Student: How can a nanobody grip a helical surface where leucine, methionine and tyrosine sit beside acidic side chains? The target is a STAS/SEC14 domain-containing protein.

Target: MTFDLVWRKRGLVIHFKGVVDGKTLLSATYAVQSDKRFDELLYMVADYTDCSEFSASGIDLDQTIAMTIASSLTNAKFRLARVSTNPQVIAAADGYAAMPLNAFTVHTFPTLETAFEWLGVENL

Starting nanobody: QVQLVESGGGLVQAGGSLRLSCAASGSSYKIVIMGWYRQAPGKQRELVAAIRGETKTAYADSVKGRFTLSRDNAKNTVYLQMNSLKPEDTAVYYCNVFALDIYWGQGTQVTVSS

The two are predicted to dock like this:
């Protein structure tokens, strides 16, 4: 398992570890969105700090982004913070911004500290 | 393996209505999202409507108020009621399902003539 989920009252932190490919992203997306708590979320943090390689690309990445956006349209108030300094991870964030039906706010931060500061919630 | 059976497309005059259906079968996993995308010639595939669970729906701005998505959970079937159709709605409509993996239907043509 290359990710861990940390559920908070109205928040979720996903810690990615090691190699993150398209299957890893899709598995994480399913684990989150099949959970009853997803519908009550105000924020999510996708933490790539311990990600050694990001190899999600092409159709697998596009499909995962599209599905995440479709799911999030039912909860347009939450915000997604992505934590990484990896250029490949940062470049993937452009897919969220390019979608014409972006129903939620997405931003990328270099550290967990700056992500939690933006969200206005306490650190782990 | 999830199988999708789409129906209900066709040719209709502007201002008319069509109802699309998509039945999903064969999933061992919870179906999280069902919905419809469309693709017009020369354009990118775009989300039309999606439903999460039984009641949480979302629509593209271009179809709000005209299209209604509903889901029959007992049959794992979604219905897209398309009213007040416009020539701009002409596209191939694809059923889309998320259940551990992402599944797409073969597509059904909707043509709206003036």
């Amino acid at each position: 398992m290359t990710f861990d989920l940390v559920w908070r009252k109205r928040g979720l932190v996903i810690h990615f570890k090691g190699v993150v490919d398209g299957k890893t992203l899709l598995s994480a997306t399913y684990a989150v969105q099949s959970d009853k708590r997803f519908d009550e979320l105000l924020y999510m943090v996708a933490d790539y700090t311990d990600c050694s390689e990001f190899s999600a690309s092409g159709i697998d990445l596009d499909q995962t982004i599209a599905m995440t956006i479709a799911s999030s349209l039912t909860n347009a108030k939450f915000r997604l913070a992505r934590v990484s300094t990896n250029p490949q991870v940062i470049a993937a964030a452009d897919g969220y911004a390019a979608m014409p039906l972006n129903a939620f706010t997405v931003h990328t931060f270099p550290t967990l500290e700056t992500a939690f500061e933006w969200l206005g919630v306490e650190n782990l | 393996q999830v199988q999708l059976v789409e129906s209900g497309g066709g040719l209709v005059q502007a201002g008319g209505s069509l109802r699309l259906s998509c039945a999903a079968s064969g999933s061992s996993y919870k179906i999280v999202i069902m919905g419809w995308y469309r693709q017009a010639p020369g354009k990118q595939r775009e989300l039309v409507a999606a439903i999460r669970g039984e009641t949480k729906t979302a629509y593209a701005d271009s179809v709000k108020g005209r299209f209604t998505l509903s889901r029959d959970n007992a049959k794992n079937t979604v219905y897209l009621q398309m009213n007040s159709l416009k020539p701009e709605d002409t596209a191939v409509y694809y059923c889309n399902v998320f259940a551990l993996d992402i599944y797409w239907g073969q597509g059904t043509q909707v043509t709206v003539s003036s």

Tutor: It has to suit both kinds of chemistry. All structures and binding changes here come from computational prediction, not measurement. Numbering is sequential along each chain, and mutations always belong to the nanobody.

Student: Lys30 in CDR1 hydrogen-bonds to target Tyr30 and Ser34. In CDR2, Arg52 forms a salt bridge with target Asp39, and Ala58 touches target Leu73. Is K30L/R52W/A58H a stronger or weaker binder than the start?

Tutor: Far weaker, as predicted, with no reliable pose. Lost polar contacts or added bulk could be responsible.

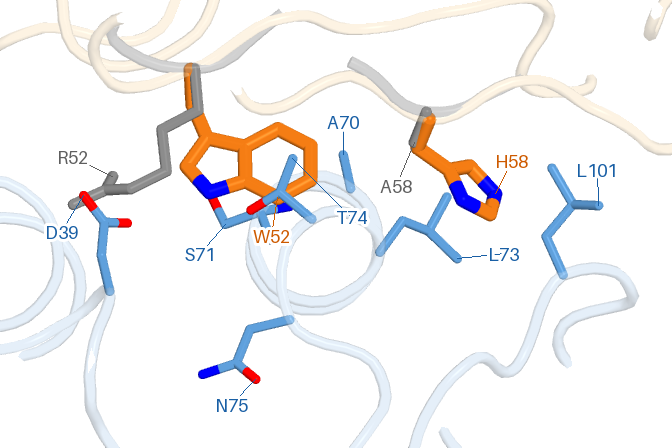
R52W/A58H overlaid on the earlier pose near target Asp39 and Leu73, with old side chains gray, new ones orange and target residues blue. Throughout, dashed lines are the polar contacts of just the one model drawn; the text counts only contacts that most of the models share.

Student: Lys56 in CDR2 rests against target Asp39 and Thr74. Does K30R/K56R outperform the start?

Tutor: No, predicted binding is on par. Arg30 keeps the lysine's hydrogen bonds, and Arg56 adds a salt bridge to target Asp39 without evident benefit.

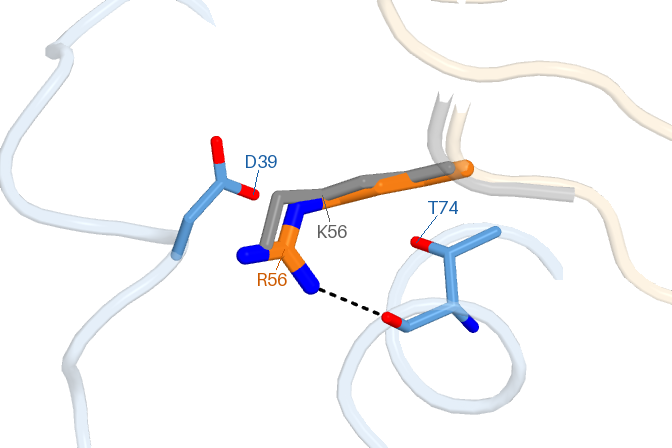
K56R beside target Asp39 and Thr74.

Student: Val32 in CDR1 touches target Tyr30, Gln33 and Ser34; Ile102 in CDR3 touches target Leu26, Gln63 and Met67. In which direction does V32Q/R52V/I102H push binding?

Tutor: Downward, in the model. The pose changes, with Val52 now against target Thr29, Tyr30 and Met67, and His102 bonding to target Asp60. Arg52 may have helped set the orientation.

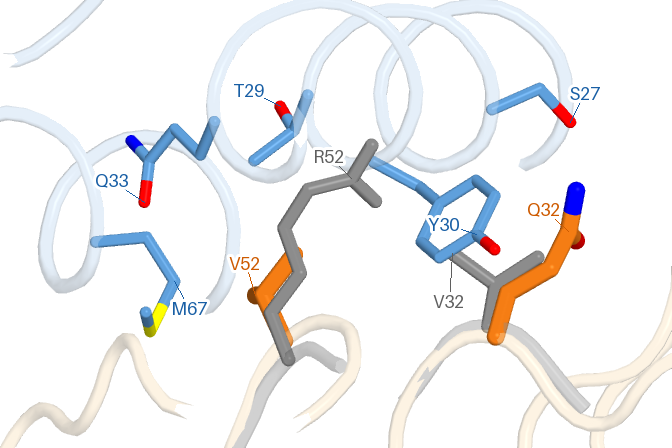
R52V/V32Q near target Tyr30 and Met67, with the old binder overlaid on the new pose.

Student: Asp101 in CDR3 only grazes target Leu26. Is R52K/K56L/D101M, which also replaces both neighbors of target Asp39, stronger or weaker?

Tutor: Much weaker by prediction, with no dependable pose. Positive charge at 52 may not suffice, though the other mutations cloud that inference.

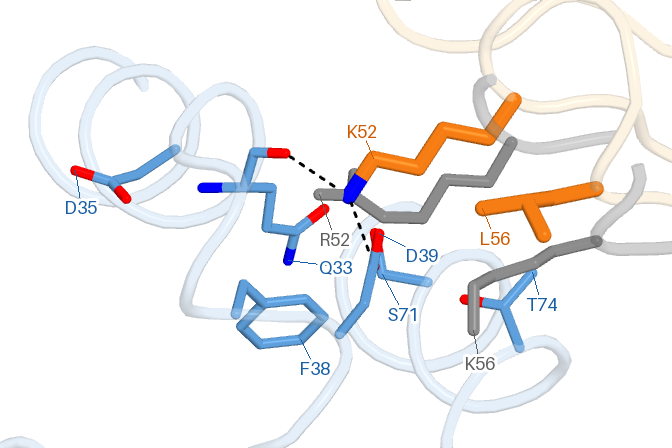
R52K/K56L near target Phe38, Asp39 and Thr74.

Student: Leu100 in CDR3 lies against target Tyr30. Does K30R/L100G outperform the start?

Tutor: Yes, it is predicted to, and it becomes the running best. Gly100 hardly reaches the target, while Ile33 gains contact with target Ala70, and Phe98 with target Gln33. The loops may settle differently, but neither mutation is isolated.

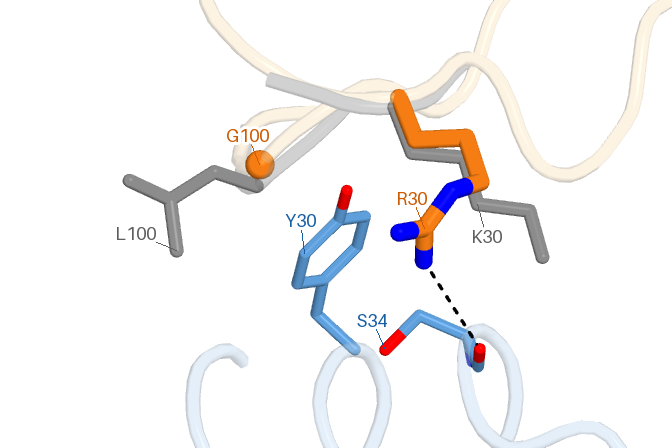
K30R/L100G beside target Tyr30 and Ser34.

Student: Phe98 in CDR3 now contacts target Leu26, Thr29, Tyr30, Gln33 and Met67. Which way does F98L push binding?

Tutor: Downward, in the prediction. Leu98 loses target Leu26 and Thr29, suggesting that it cannot span the patch as the ring does.

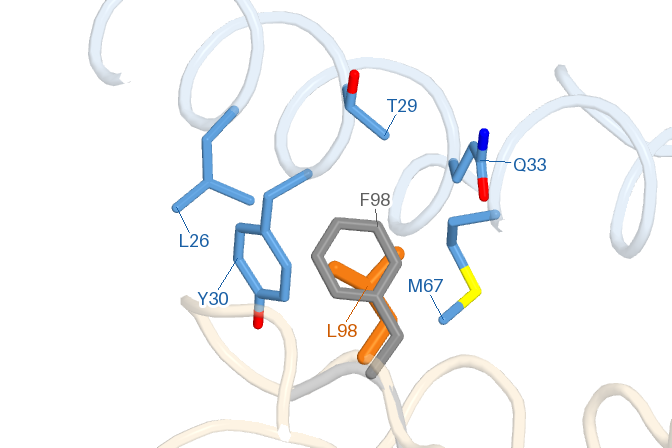
F98L among target Leu26, Thr29, Tyr30 and Met67.

Student: Ile33 in CDR1 touches target Ala70. Is I33S/F98Y stronger or weaker than the running best?

Tutor: Far weaker, as modelled, and its placement is uncertain. Both mutations bring hydroxyls to largely nonpolar contacts, where shedding water is probably costly.

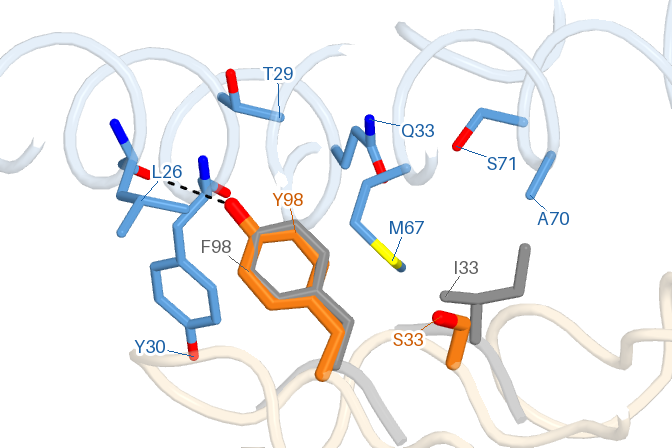
I33S/F98Y near target Tyr30, Met67 and Ala70.

Student: Does I33M, changing only that neighbor of target Ala70, outperform the running best?

Tutor: Yes, computed binding improves, and the mutation is kept. Met33 reaches target Met67, Ala70 and Ser71, probably because its longer, flexible chain follows the helix surface.

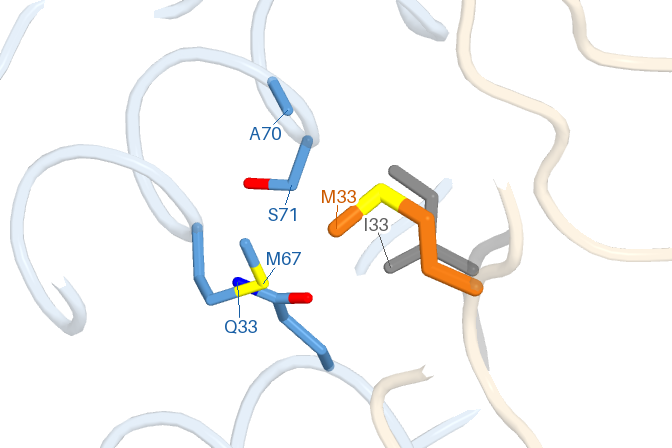
I33M against target Met67, Ala70 and Ser71.

Student: Gly100 and Asp101 only brush target Leu26, whereas Phe98 is closely packed. Where does F98S/G100Y/D101V take binding?

Tutor: Downward, by prediction. The pose shifts, Tyr100 meets target Leu26, Ser27 and Tyr30, and Val101 meets target Gln63. Ser98 makes little contact, and the gains apparently cannot replace the lost ring.

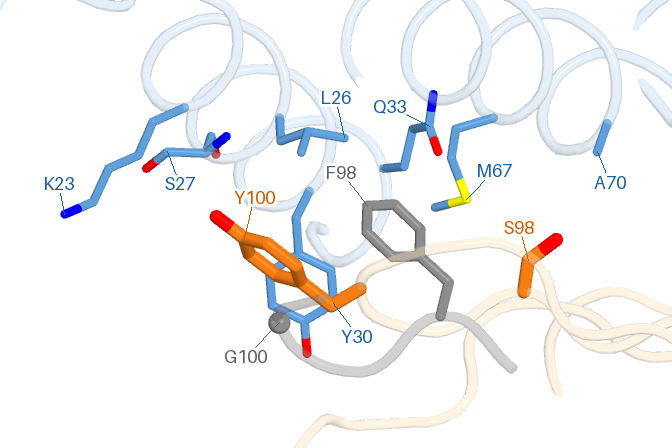
F98S/G100Y near target Leu26, Ser27 and Tyr30.

Student: Tyr29 in CDR1 leans on target Tyr30. Is Y29L stronger or weaker?

Tutor: Weaker, in the model. Leu29 finds no lasting contact, Arg30 loses target Ser34, and Lys56 loses target Asp39. The tyrosine may steady more than its own contact.

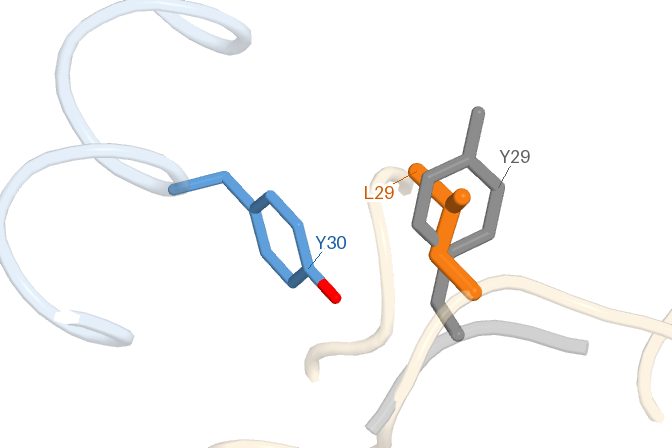
Y29L beside target Tyr30.

Student: Ser28 in CDR1 has no steady partner, Lys56 touches target Asp39, and Ala99 in CDR3 skims target Tyr30. Does S28T/K56R/A99S outperform the running best?

Tutor: Yes, in the prediction, and all three carry forward. Arg56 forms salt bridges with target Asp39 and Glu40, and framework Trp104 gains packing against target Gln63; Thr28 and Ser99 add no contacts. Charge pairing plausibly helps, but K56R brought no gain in the earlier pair, so the credit is unresolved.

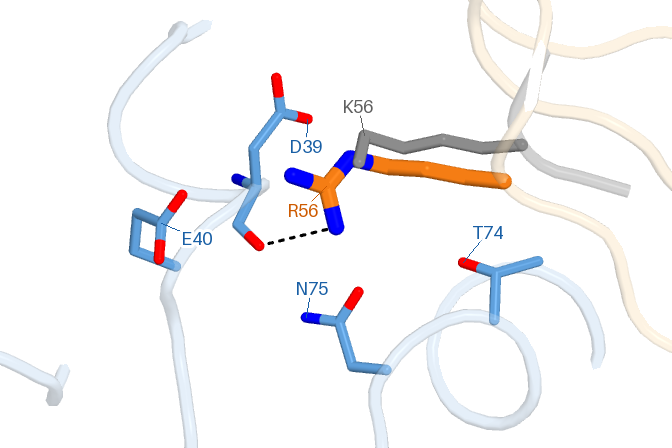
K56R near target Asp39 and Glu40.

Student: Ile102 still sits against target Leu26, Gln63 and Met67. In which direction does I102W push binding?

Tutor: Sharply downward, as computed. Trp102 keeps those partners and adds target Thr29, but Trp104 loses its hydrogen bond to target Gln63. The larger ring may crowd this corner.

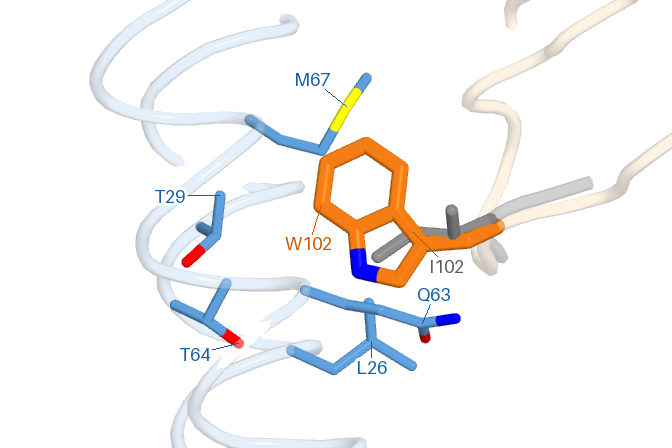
I102W among target Leu26, Thr29, Gln63 and Met67.

Student: Phe98 and Ile102 share target Leu26 and Met67. Is F98R/I102T stronger or weaker?

Tutor: Predicted to be far weaker, with no trustworthy pose. A charge and a hydroxyl probably suit that greasy patch poorly.

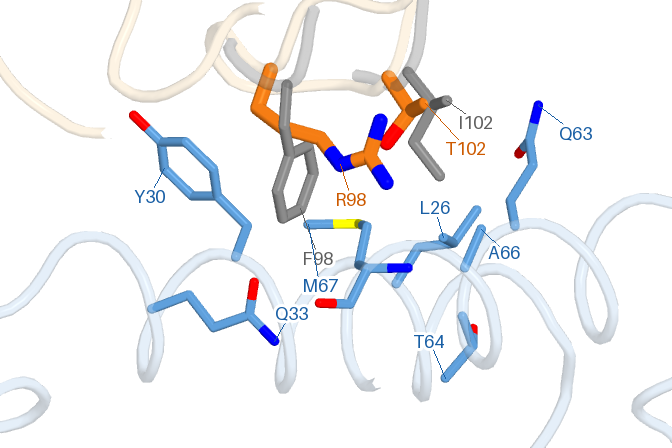
F98R/I102T near target Leu26, Tyr30 and Met67.

Student: Ala58 touches target Leu73 and Thr74, and Ser99 grazes target Tyr30 next to Phe98. Does A58I/F98Y/S99T outperform the running best?

Tutor: No, modelled binding falls steeply, and no pose is convincing. Every side chain grows, so crowding is plausible, though no single mutation can be blamed.

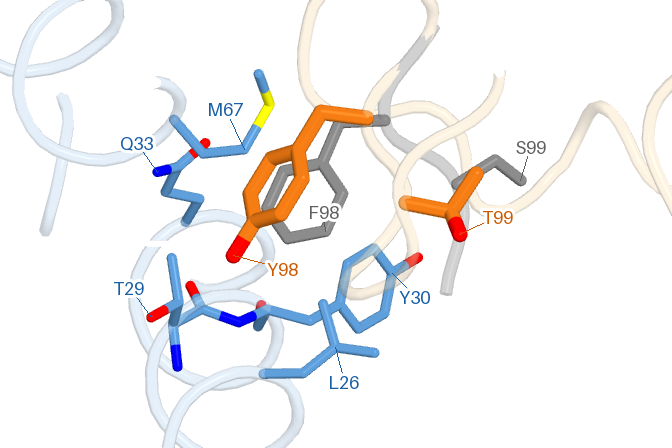
F98Y/S99T overlaid on the earlier pose near target Leu26, Tyr30 and Met67.

Student: Gly100 scarcely touches target Leu26 and Tyr30. Which way does the reversal G100L push binding?

Tutor: Nowhere much in the prediction, so glycine stays. Leu100 regains target Tyr30, while Tyr29, Arg30 and Trp104 lose packing, perhaps an even trade. That cautions against crediting glycine alone for the earlier gain.

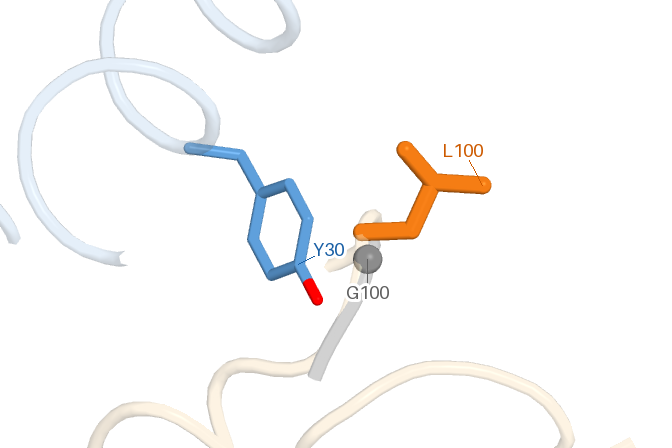
G100L beside target Tyr30.

Student: Ser99 makes only glancing contact with target Tyr30. Is S99V stronger or weaker?

Tutor: Far weaker, by prediction. Val99 remains marginal, yet Tyr29, Arg30 and Phe98 lose packing against target Tyr30, Ser34 and Gln33, respectively. A branched side chain here may disturb the neighboring loops.

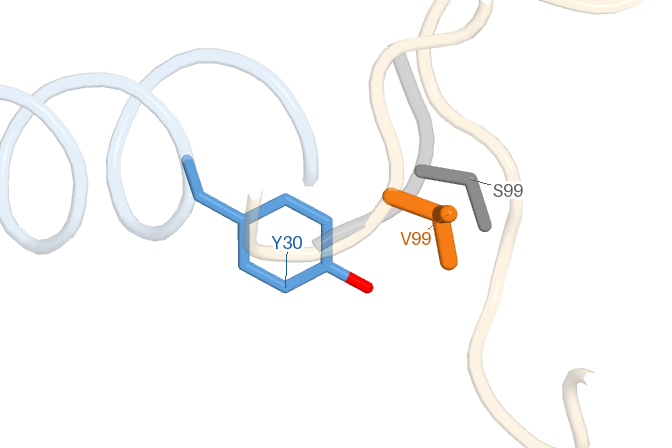
S99V beside target Tyr30.

Student: Which design comes out best overall?

Tutor: The one carrying S28T/K30R/I33M/K56R/A99S/L100G. It is predicted to bind far better than the start, with a confidently modelled interface.

Final nanobody: QVQLVESGGGLVQAGGSLRLSCAASGSTYRIVMMGWYRQAPGKQRELVAAIRGETRTAYADSVKGRFTLSRDNAKNTVYLQMNSLKPEDTAVYYCNVFSGDIYWGQGTQVTVSS

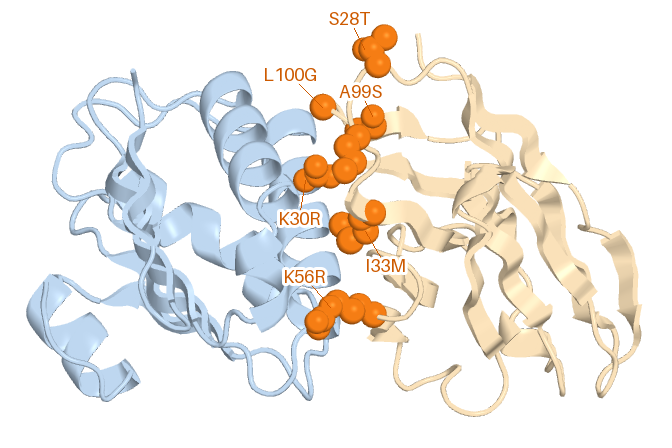
The final complex, with the target pale blue, the binder pale orange and side chains that differ from the start as orange spheres.

Student: What does this target want from a binder?

Tutor: The predictions favor a fitted nonpolar center: Phe98 and Ile102 over target Leu26 and Met67, flexible Met33 along target Met67, Ala70 and Ser71, and Tyr29 and Val32 against target Tyr30. At the acidic edge they favor Arg52 and Arg56 facing target Asp39, with Arg56 also reaching target Glu40, although neither position is varied alone.

They favor keeping position 99 small, and tolerate glycine or leucine at 100. They disfavor leucine in place of the rings at 29 and 98, tryptophan at 102 and valine at 99. Polar residues at 98 and bulk at 58 also look unfavorable, though that evidence comes only from combined mutations.